Antibody mutations against a Vibrio HypC/HybG/HupF family chaperone

The target was a HypC/HybG/HupF family hydrogenase formation chaperone from Vibrio, with this sequence: MCIGIPSQVVALGNGTARVRCLDSEREVSLLLMSDNVELGDYLLIQAGGFAVEVWPESDALATLALLTGSDNTENSNESISR

The starting antibody Fv, numbered sequentially along each chain, was: VH: QVQLQHSGGGLEQPGGSLRISCAASGFISSSRRMSWVRQAPGKGLQWVSTIRIGSGTTHYADSVRGRFTVSRDTSKNMVYLQMNSLRVEDTALYYCVKYENLDSFWGQGTLVTVSS VL: DIQMTQSPATLSVSPGETVTLSCRASQSDHGEVAWYRHKAGQAPMILVSGADNRPSGAPARFSGSGYGTEFTLTITSLQSEDFAVYYCLQESPVSSTFGQGTKVEVK

The two are predicted to dock like this:
């Protein structure tokens, strides 16, 4: 379950997105979205596998850093690579 | 209708620097990603770089990493490509690309020529 | 780092024909590609996104198919504006890779 975990769009389909949530990927429905969705966006996922909004990107990144405990010596101006 | 206006471009010598820019106008939803794509004479399309507008996160093709810097000015809907340590192989028509859902929108490009 | 290989390099056909262009990815990540038509002197035009979706404004004669590593673009009933170079594109959040292009020319 990825409720409350920022999930990055790695592929777009017709009304769906494949998202990366931590170390796993899943398909989510965009049926409840009011905003456009783009490759690389971070989505807020609700129960039932529905995306409901796009996270502000800096907030998503900050949240992921806290959730993972990760400190890759990341600076705010550097590219993030997986 | 989305319109992408290029500016900058021109002739430089190898080792020189040049900055090109792209402004978005018209009806635009909140796009969160823009890219630079180039085409050298007689060659195909080549991705150069991408910037995430919100975070400022950037990504580069290996051929330009360390020499080119993409940046943005969100107040002006502008994206820039600073090109340093230019090489003859950087000669190309440079397009900026804006994305919305499954669509992409391309400018007409600006020519950068690097020659002695 | 995905490489995209297009075939054929050149295709000679007559107007009104139906053709299929191919694109192979070196890795089976996500499996979705875009297709572009590029006429000299014009900006590239997106025809297919997400392997099989047609963006608004793309003519209905263009259809995409595929997943994994193998992708195709089919053009039914070629029009005069379709004699151009075609590119496939694979994208991830961190990089993008174009194929080398397929030139479609009049026979």
């Amino acid at each position: 379950m990825c409720i409350g975990i920022p999930s990055q769009v790695v592929a777009l389909g017709n009304g769906t997105a494949r998202v990366r949530c931590l170390d796993s990927e899943r398909e989510v429905s965009l049926l409840l979205m009011s905003d456009n969705v783009e490759l690389g966006d971070y989505l807020l996922i609700q129960a039932g596998g529905f995306a409901v909004e796009v996270w502000p990107e800096s907030d998503a990144l900050a949240t992921l850093a806290l959730l993972t405990g990760s400190d890759n010596t990341e600076n705010s101006n550097e590219s993030i690579s997986r | 209708q989305v319109q992408l206006q290029h500016s900058g471009g021109g002739l430089e010598q190898p080792g020189g620097s040049l900055r090109i820019s792209c402004a978005a106008s018209g009806f635009i939803s909140s796009s969160r990603r823009m890219s630079w794509v180039r085409q050298a004479p007689g060659k195909g399309l080549q991705w150069v770089s991408t910037i995430r507008i919100g975070s400022g996160t950037t990504h580069y093709a290996d051929s330009v990493r360390g020499r080119f810097t993409v940046s943005r000015d969100t107040s002006k809907n502008m994206v820039y490509l600073q090109m340093n340590s230019l090489r003859v192989e950087d000669t190309a028509l440079y397009y900026c690309v804006k994305y919305e859902n499954l669509d992409s929108f391309w400018g007409q490009g600006t020519l950068v020529t690097v020659s002695s | 780092d995905i490489q995209m290989t297009q075939s054929p390099a050149t295709l000679s056909v007559s107007p009104g024909e139906t053709v299929t262009l191919s694109c192979r990815a070196s890795q089976s990540d996500h499996g979705e590609v875009a297709w572009y038509r590029h006429k000299a002197g014009q900006a590239p035009m997106i025809l297919v996104s997400g392997a099989d979706n047609r963006p608004s404004g793309a003519p209905a004669r263009f259809s995409g198919s595929g997943y994994g590593t193998e992708f195709t673009l089919t053009i039914t009933s070629l029009q005069s504006e379709d004699f151009a170079v075609y590119y496939c594109l694979q994208e991830s959040p961190v990089s993008s890779t174009f194929g080398q292009g397929t030139k479609v020319e009049v026979k």

All the structures and effects described here came from computational prediction, and real binding may differ.

We began with light E32D in CDR-L1, and following this mutation, predicted binding to the target was essentially unaltered. The glutamate had only grazed the target's A11 and L12, while the shorter aspartate rested against A11 and L39. Elsewhere, heavy S29 lost its hydrogen bond to target N36, and light H30 came away from target V10. The changes may have cancelled out, and the starting design remained our template, the best design so far.

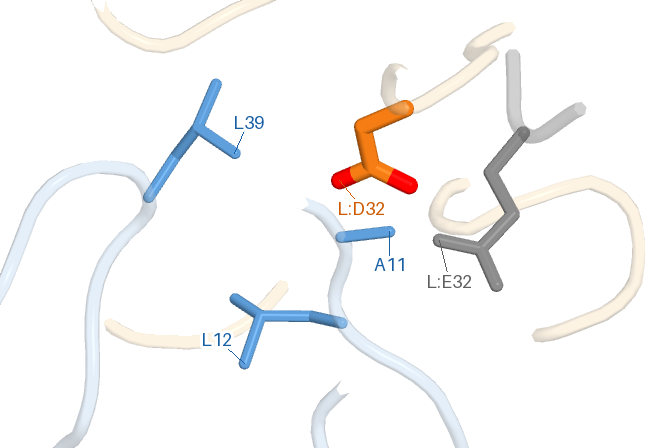
Light E32D near target A11, L12 and L39, with the old binder laid onto the new pose; in the close-ups the old side chain is gray, the new one orange and the target blue. Here and below, any dashes link polar atoms that lie close in one sampled model; the text counts only contacts that most of the models share.

Introduced into the template, heavy S29E produced a loss in predicted binding. This CDR-H1 serine had been hydrogen-bonded to target N36, and with glutamate the model could not place the antibody reliably. Since N36 lay between the target's D35 and E38, an added negative charge may have been unwelcome.

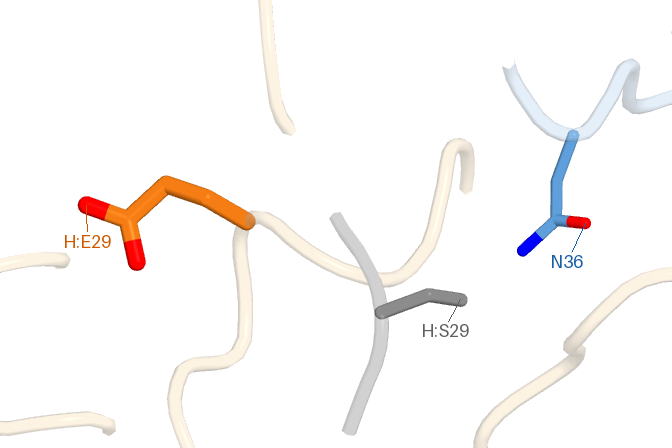
Heavy S29E near target N36, with the variant laid onto the earlier design's pose.

The next step set heavy S55K and light S92M against the template, and the predicted advantage went to the template. Heavy S55, in CDR-H2, had hydrogen-bonded to target E57, while light S92, in CDR-L3, had only brushed target L39. A lysine beside a glutamate might sound attractive, but no dependable pose emerged, and we could not tell which mutation was responsible.

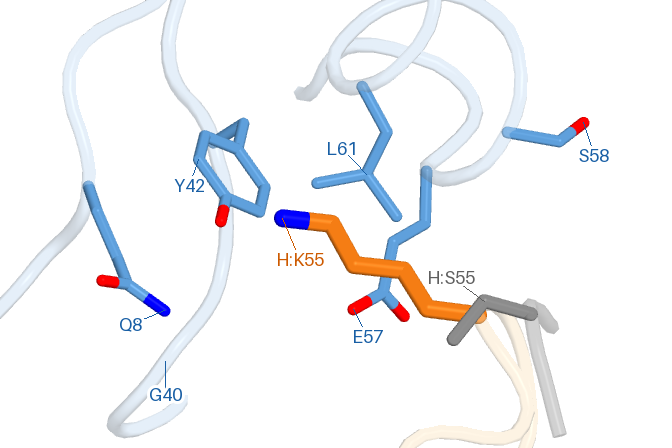
Heavy S55K among target Q8, G40, Y42, E57, S58 and L61, with the variant laid onto the earlier design's pose.

Following light G50K, predicted binding was reduced. This CDR-L2 glycine had sat at the edge of target L12, and the lysine variant had no convincing pose. A long, charged side chain may have fitted poorly beside that leucine.

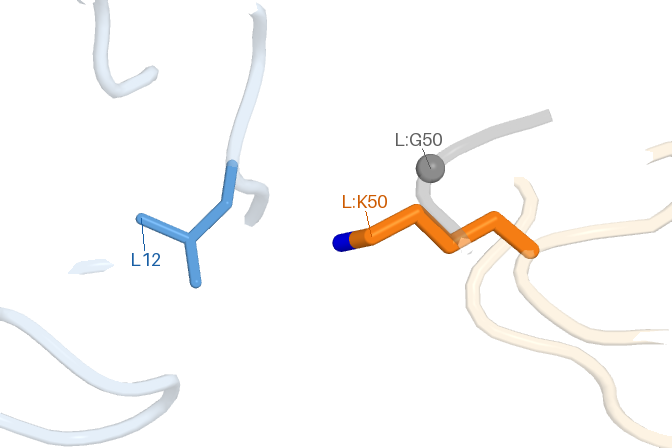
Light G50K beside target L12.

Introduced together, heavy S31R and G54F with light E32D and P93L produced a loss in computed binding. Heavy S31 had hydrogen-bonded to target E38, and light P93 had lain against target Q8, V10 and G40. Heavy G54 had made no lasting contact, and light E32 very little. With the variant's pose uncertain, no single mutation could take the blame.

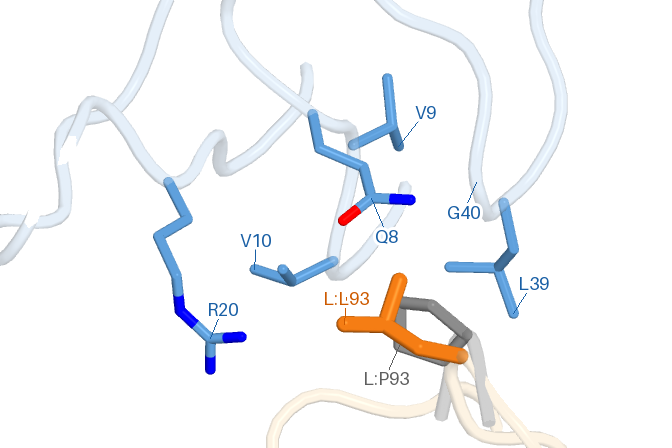
Light P93L among target Q8, V9, V10, R20, L39 and G40.

We then compared heavy S29L, S30T and R52T plus light P93F with the template, and the prediction favored the template. Heavy S30 had been marginal, near target E38, but the others had all been engaged: heavy S29 with target N36, and light P93 with the Q8 and V10 patch. Heavy R52, in CDR-H2, had formed salt bridges to target D41 and E57 and hydrogen bonds to the backbone of L39 and G40. Replacing so much at once may have been too disruptive, and again the model settled on no pose.

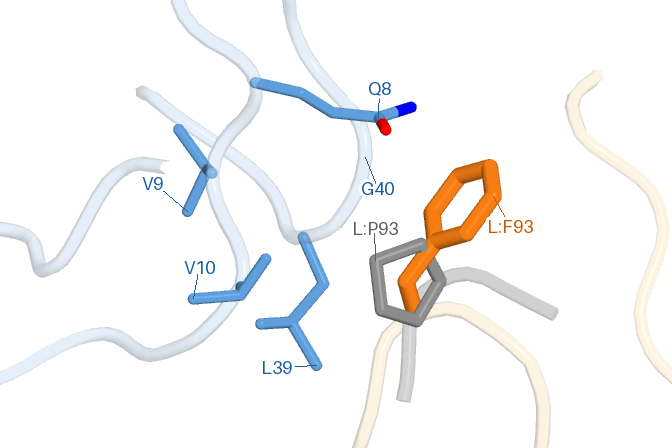
Light P93F among target Q8, V9, V10, L39 and G40.

Following heavy I53R, predicted binding was enhanced. The CDR-H2 isoleucine had made no consistent contact. The arginine formed salt bridges with target E38 and D41 and a hydrogen bond to the backbone of N36, just the partners that suit a positive group rich in hydrogen-bond donors. The pose shifted, costing heavy S29 its bond to target N36 and heavy R32 its bonds to N36 and E38, but the new pairing apparently outweighed that. This variant became the template.

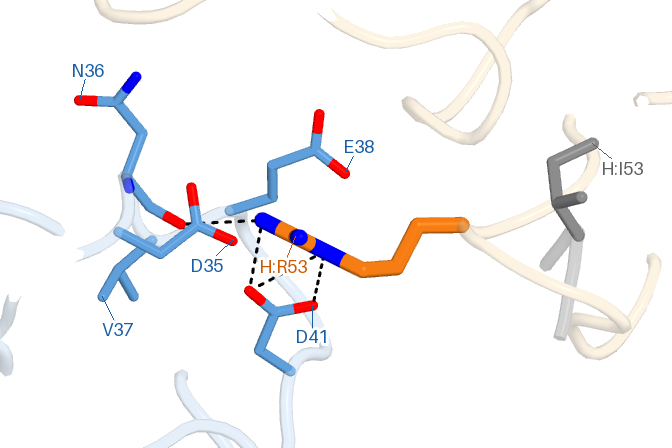
Heavy I53R among target D35, N36, V37, E38 and D41.

Introduced into that template, heavy R52S and light E32Q produced no net change in predicted binding. At heavy 52, a salt bridge to target E57 and contact with G40 gave way to a serine hydrogen bond to E57. The light-chain glutamine did what the glutamate had been doing in this template, lying against target A11 and L39 and bonding to the backbone of L12. As the pose moved, heavy S55 bonded to target E57, heavy R33 and L102 met target L39 and L12, and heavy N101 lost its bond to target N36. We kept the template.

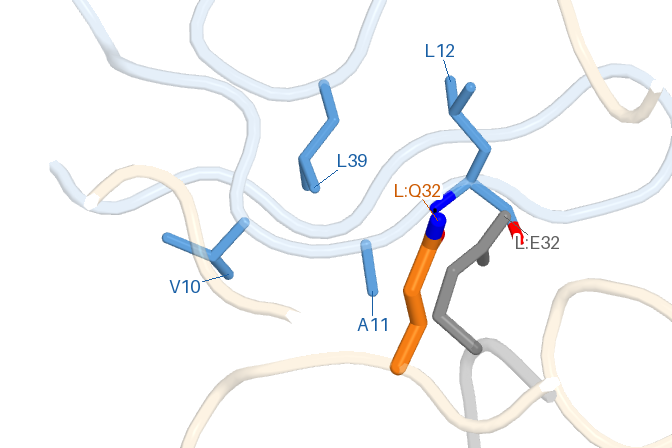
Light E32Q among target V10, A11, L12 and L39.

Next came heavy R53I, G56I and N101S with light E32Q, and against the template the predicted advantage went to the variant. Notice that this surrendered the salt bridges of heavy R53. Neither the restored isoleucine nor the new heavy I56 held the target steadily. In CDR-H3, heavy S101 exchanged the asparagine's bond to target N36 for one to the backbone of V37, and bonded to E38 through its own backbone. Light Q32 kept the glutamate's contacts without its charge.

The pose shifted again, and heavy R32 now bonded to target N36 and D41, perhaps making up for the missing arginine, while light H30 lost target E25. No mutation could be credited alone, and the whole set went forward as the template.

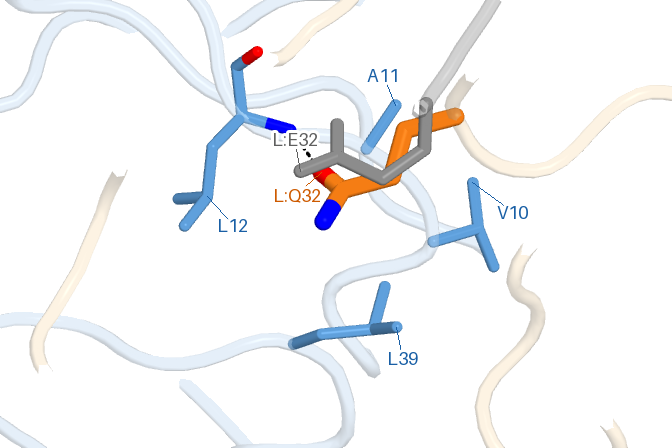
Light E32Q beside target V10, A11, L12 and L39.

Following heavy R52N, modelled binding was reduced. The arginine had lain against target G40 and formed a salt bridge with E57, whereas the asparagine hardly reached E57. The likely cost was giving up that interaction with nothing in its place, where serine had at least supplied a hydrogen bond.

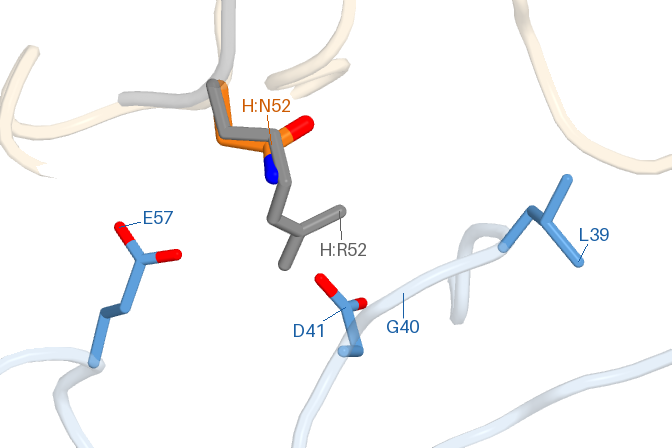
Heavy R52N near target L39, G40, D41 and E57.

Introduced into the same template, heavy R52W produced a loss in predicted binding. Tryptophan touched both target G40 and E57, but made no polar bond to the carboxylate. The pose moved, and although light H30 regained target E25, heavy T57 lost target E57, heavy L102 left target L12, and light N53 lost target N14. Bulk seemed a poor substitute for a polar partner.

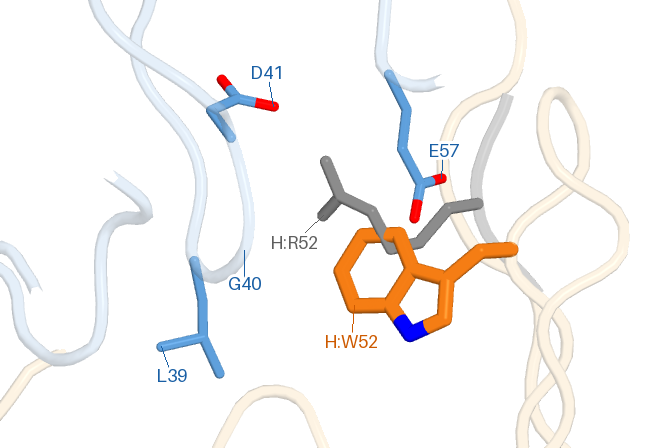
Heavy R52W near target L39, G40, D41 and E57.

With heavy S29D and R32L plus light D29V and G31R, the predicted advantage went to the template by a wide margin. Neither chain's residue 29 had been in steady contact. Heavy R32, however, had engaged target N36, E38 and D41, and the backbone of light G31 had bonded to target R18. The variant could not be placed with confidence. Plausibly, it hurt to strip a positive charge from an acidic loop while bringing another toward a target arginine, though these effects were not separated.

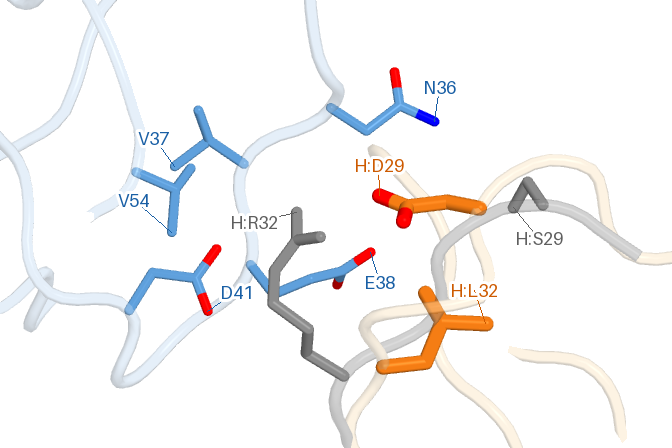
Heavy R32L and S29D near target N36, V37, E38, D41 and V54, with the variant laid onto the earlier design's pose.

Following heavy R52T and light P93L, predicted binding was reduced. Threonine replaced the salt bridge to target E57 with a hydrogen bond, and leucine kept the proline's contacts with target Q8 and V10 but not G40. Light H30 gained contact with target V10 and E25, while heavy S101 and light N53 lost their bonds to target E38 and N14. Serine had made a similar exchange at heavy 52 without a net loss, so I would suspect the proline's removal, but this step did not isolate it.

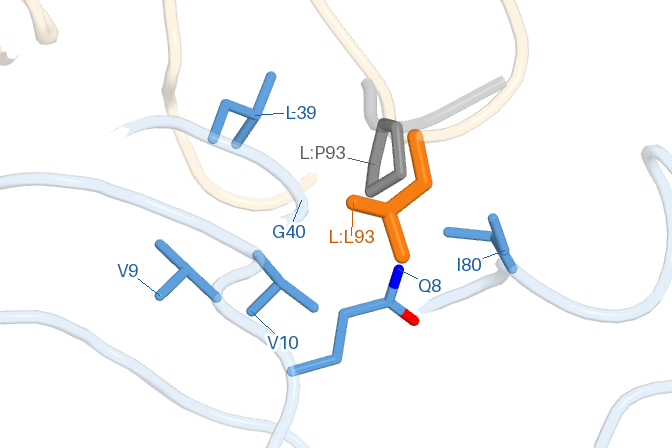
Light P93L among target Q8, V9, V10, L39, G40 and I80, with the old binder laid onto the new pose.

Introduced into the current template, heavy I53R produced a gain in predicted binding. Where isoleucine had been idle, arginine formed salt bridges with target D35, E38 and D41 and bonded to the backbone of N36. Heavy R32 moved from target N36 and D41 to D35, and heavy R33 took over from heavy S101 in bonding to target E38. This mutation had now helped on its own in different backgrounds, good evidence that the acidic loop suited an arginine here. We carried it forward.

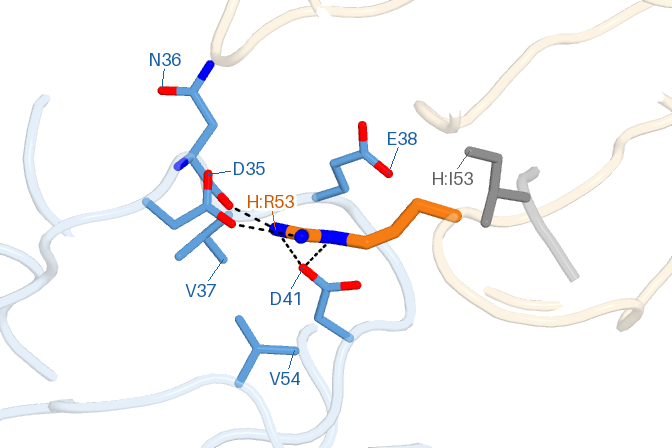
Heavy I53R among target D35, N36, V37, E38, D41 and V54.

When heavy R52S and S101G were compared with that template, the prediction favored the variant. The serine at 52 gave up the arginine's hold on target G40 and hydrogen-bonded to E57, and the backbones of heavy G54 and S55 now bonded to E57 too. Perhaps the smaller side chain let CDR-H2 close around that glutamate. At heavy 101, a serine that had only skimmed target L12 and V37 became a glycine whose backbone bonded to E38. Heavy R32 regained target N36, though heavy R53 lost target D35 and light G31 lost target R18. The credit belonged to the pair, which entered the template.

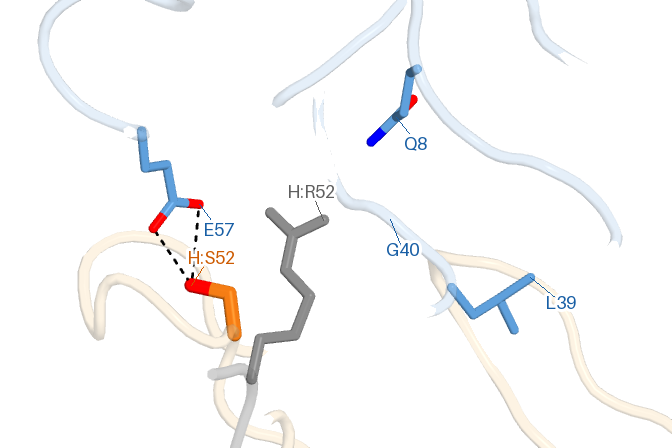
Heavy R52S near target Q8, L39, G40 and E57.

Following heavy Y99V, predicted binding was reduced. Tyrosine and valine alike made only glancing contact with target E38, so direct contacts did not explain it. Further off, heavy R32 lost target D35 and N36, and heavy S55 lost target E57, despite new contacts from heavy I56 and light H30 and E91. The tyrosine may have been supporting the surrounding loops.

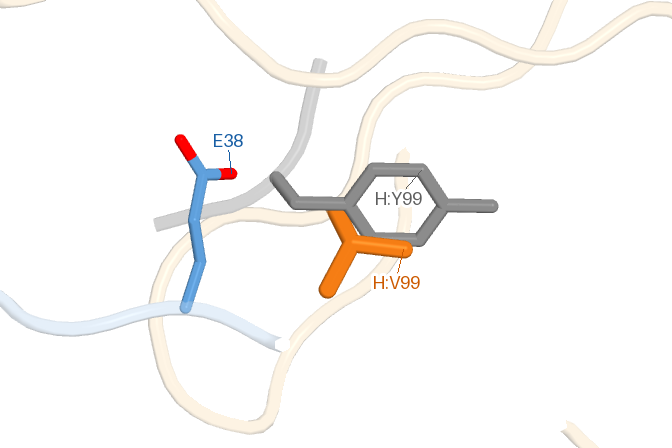
Heavy Y99V beside target E38.

That left the template carrying heavy R52S, I53R, G56I and N101G with light E32Q as the best design overall. It was predicted to bind far better than the start, with a confidently modelled interface, and its sequence was: VH: QVQLQHSGGGLEQPGGSLRISCAASGFISSSRRMSWVRQAPGKGLQWVSTISRGSITTHYADSVRGRFTVSRDTSKNMVYLQMNSLRVEDTALYYCVKYEGLDSFWGQGTLVTVSS VL: DIQMTQSPATLSVSPGETVTLSCRASQSDHGQVAWYRHKAGQAPMILVSGADNRPSGAPARFSGSGYGTEFTLTITSLQSEDFAVYYCLQESPVSSTFGQGTKVEVK

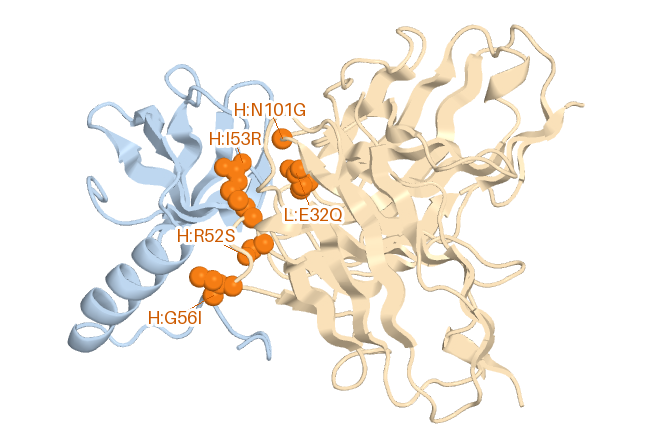
The whole final complex, with the target pale blue, the binder pale orange and the side chains that differ from the start as orange spheres.

So what did this target want? Above all, the predictions favored arginines at heavy 32 and 53, facing the target's acidic stretch of D35, E38 and D41 and bonding to the backbone of N36. At the target's helical E57, they favored a close ring of hydrogen-bond donors: the small hydroxyl side chain of heavy S52, along with heavy T57 and the backbone of heavy 54 to 56. Heavy I56 lay against the same helix out to L61, and a glycine at heavy 101 offered its backbone to target E38.

The target's more hydrophobic patch of V10, A11, L12 and L39 was met by light P93, H30 and Q32 and heavy L102 and R33, with the histidine and glutamine adding hydrogen bonds to target E25 and the L12 backbone. The predictions disfavored glutamate at heavy 29, lysine at light 50, asparagine or tryptophan at heavy 52, and valine in place of heavy Y99. Less certainly, since these were only changed in combination, they also argued for leaving heavy R32 and light P93 alone.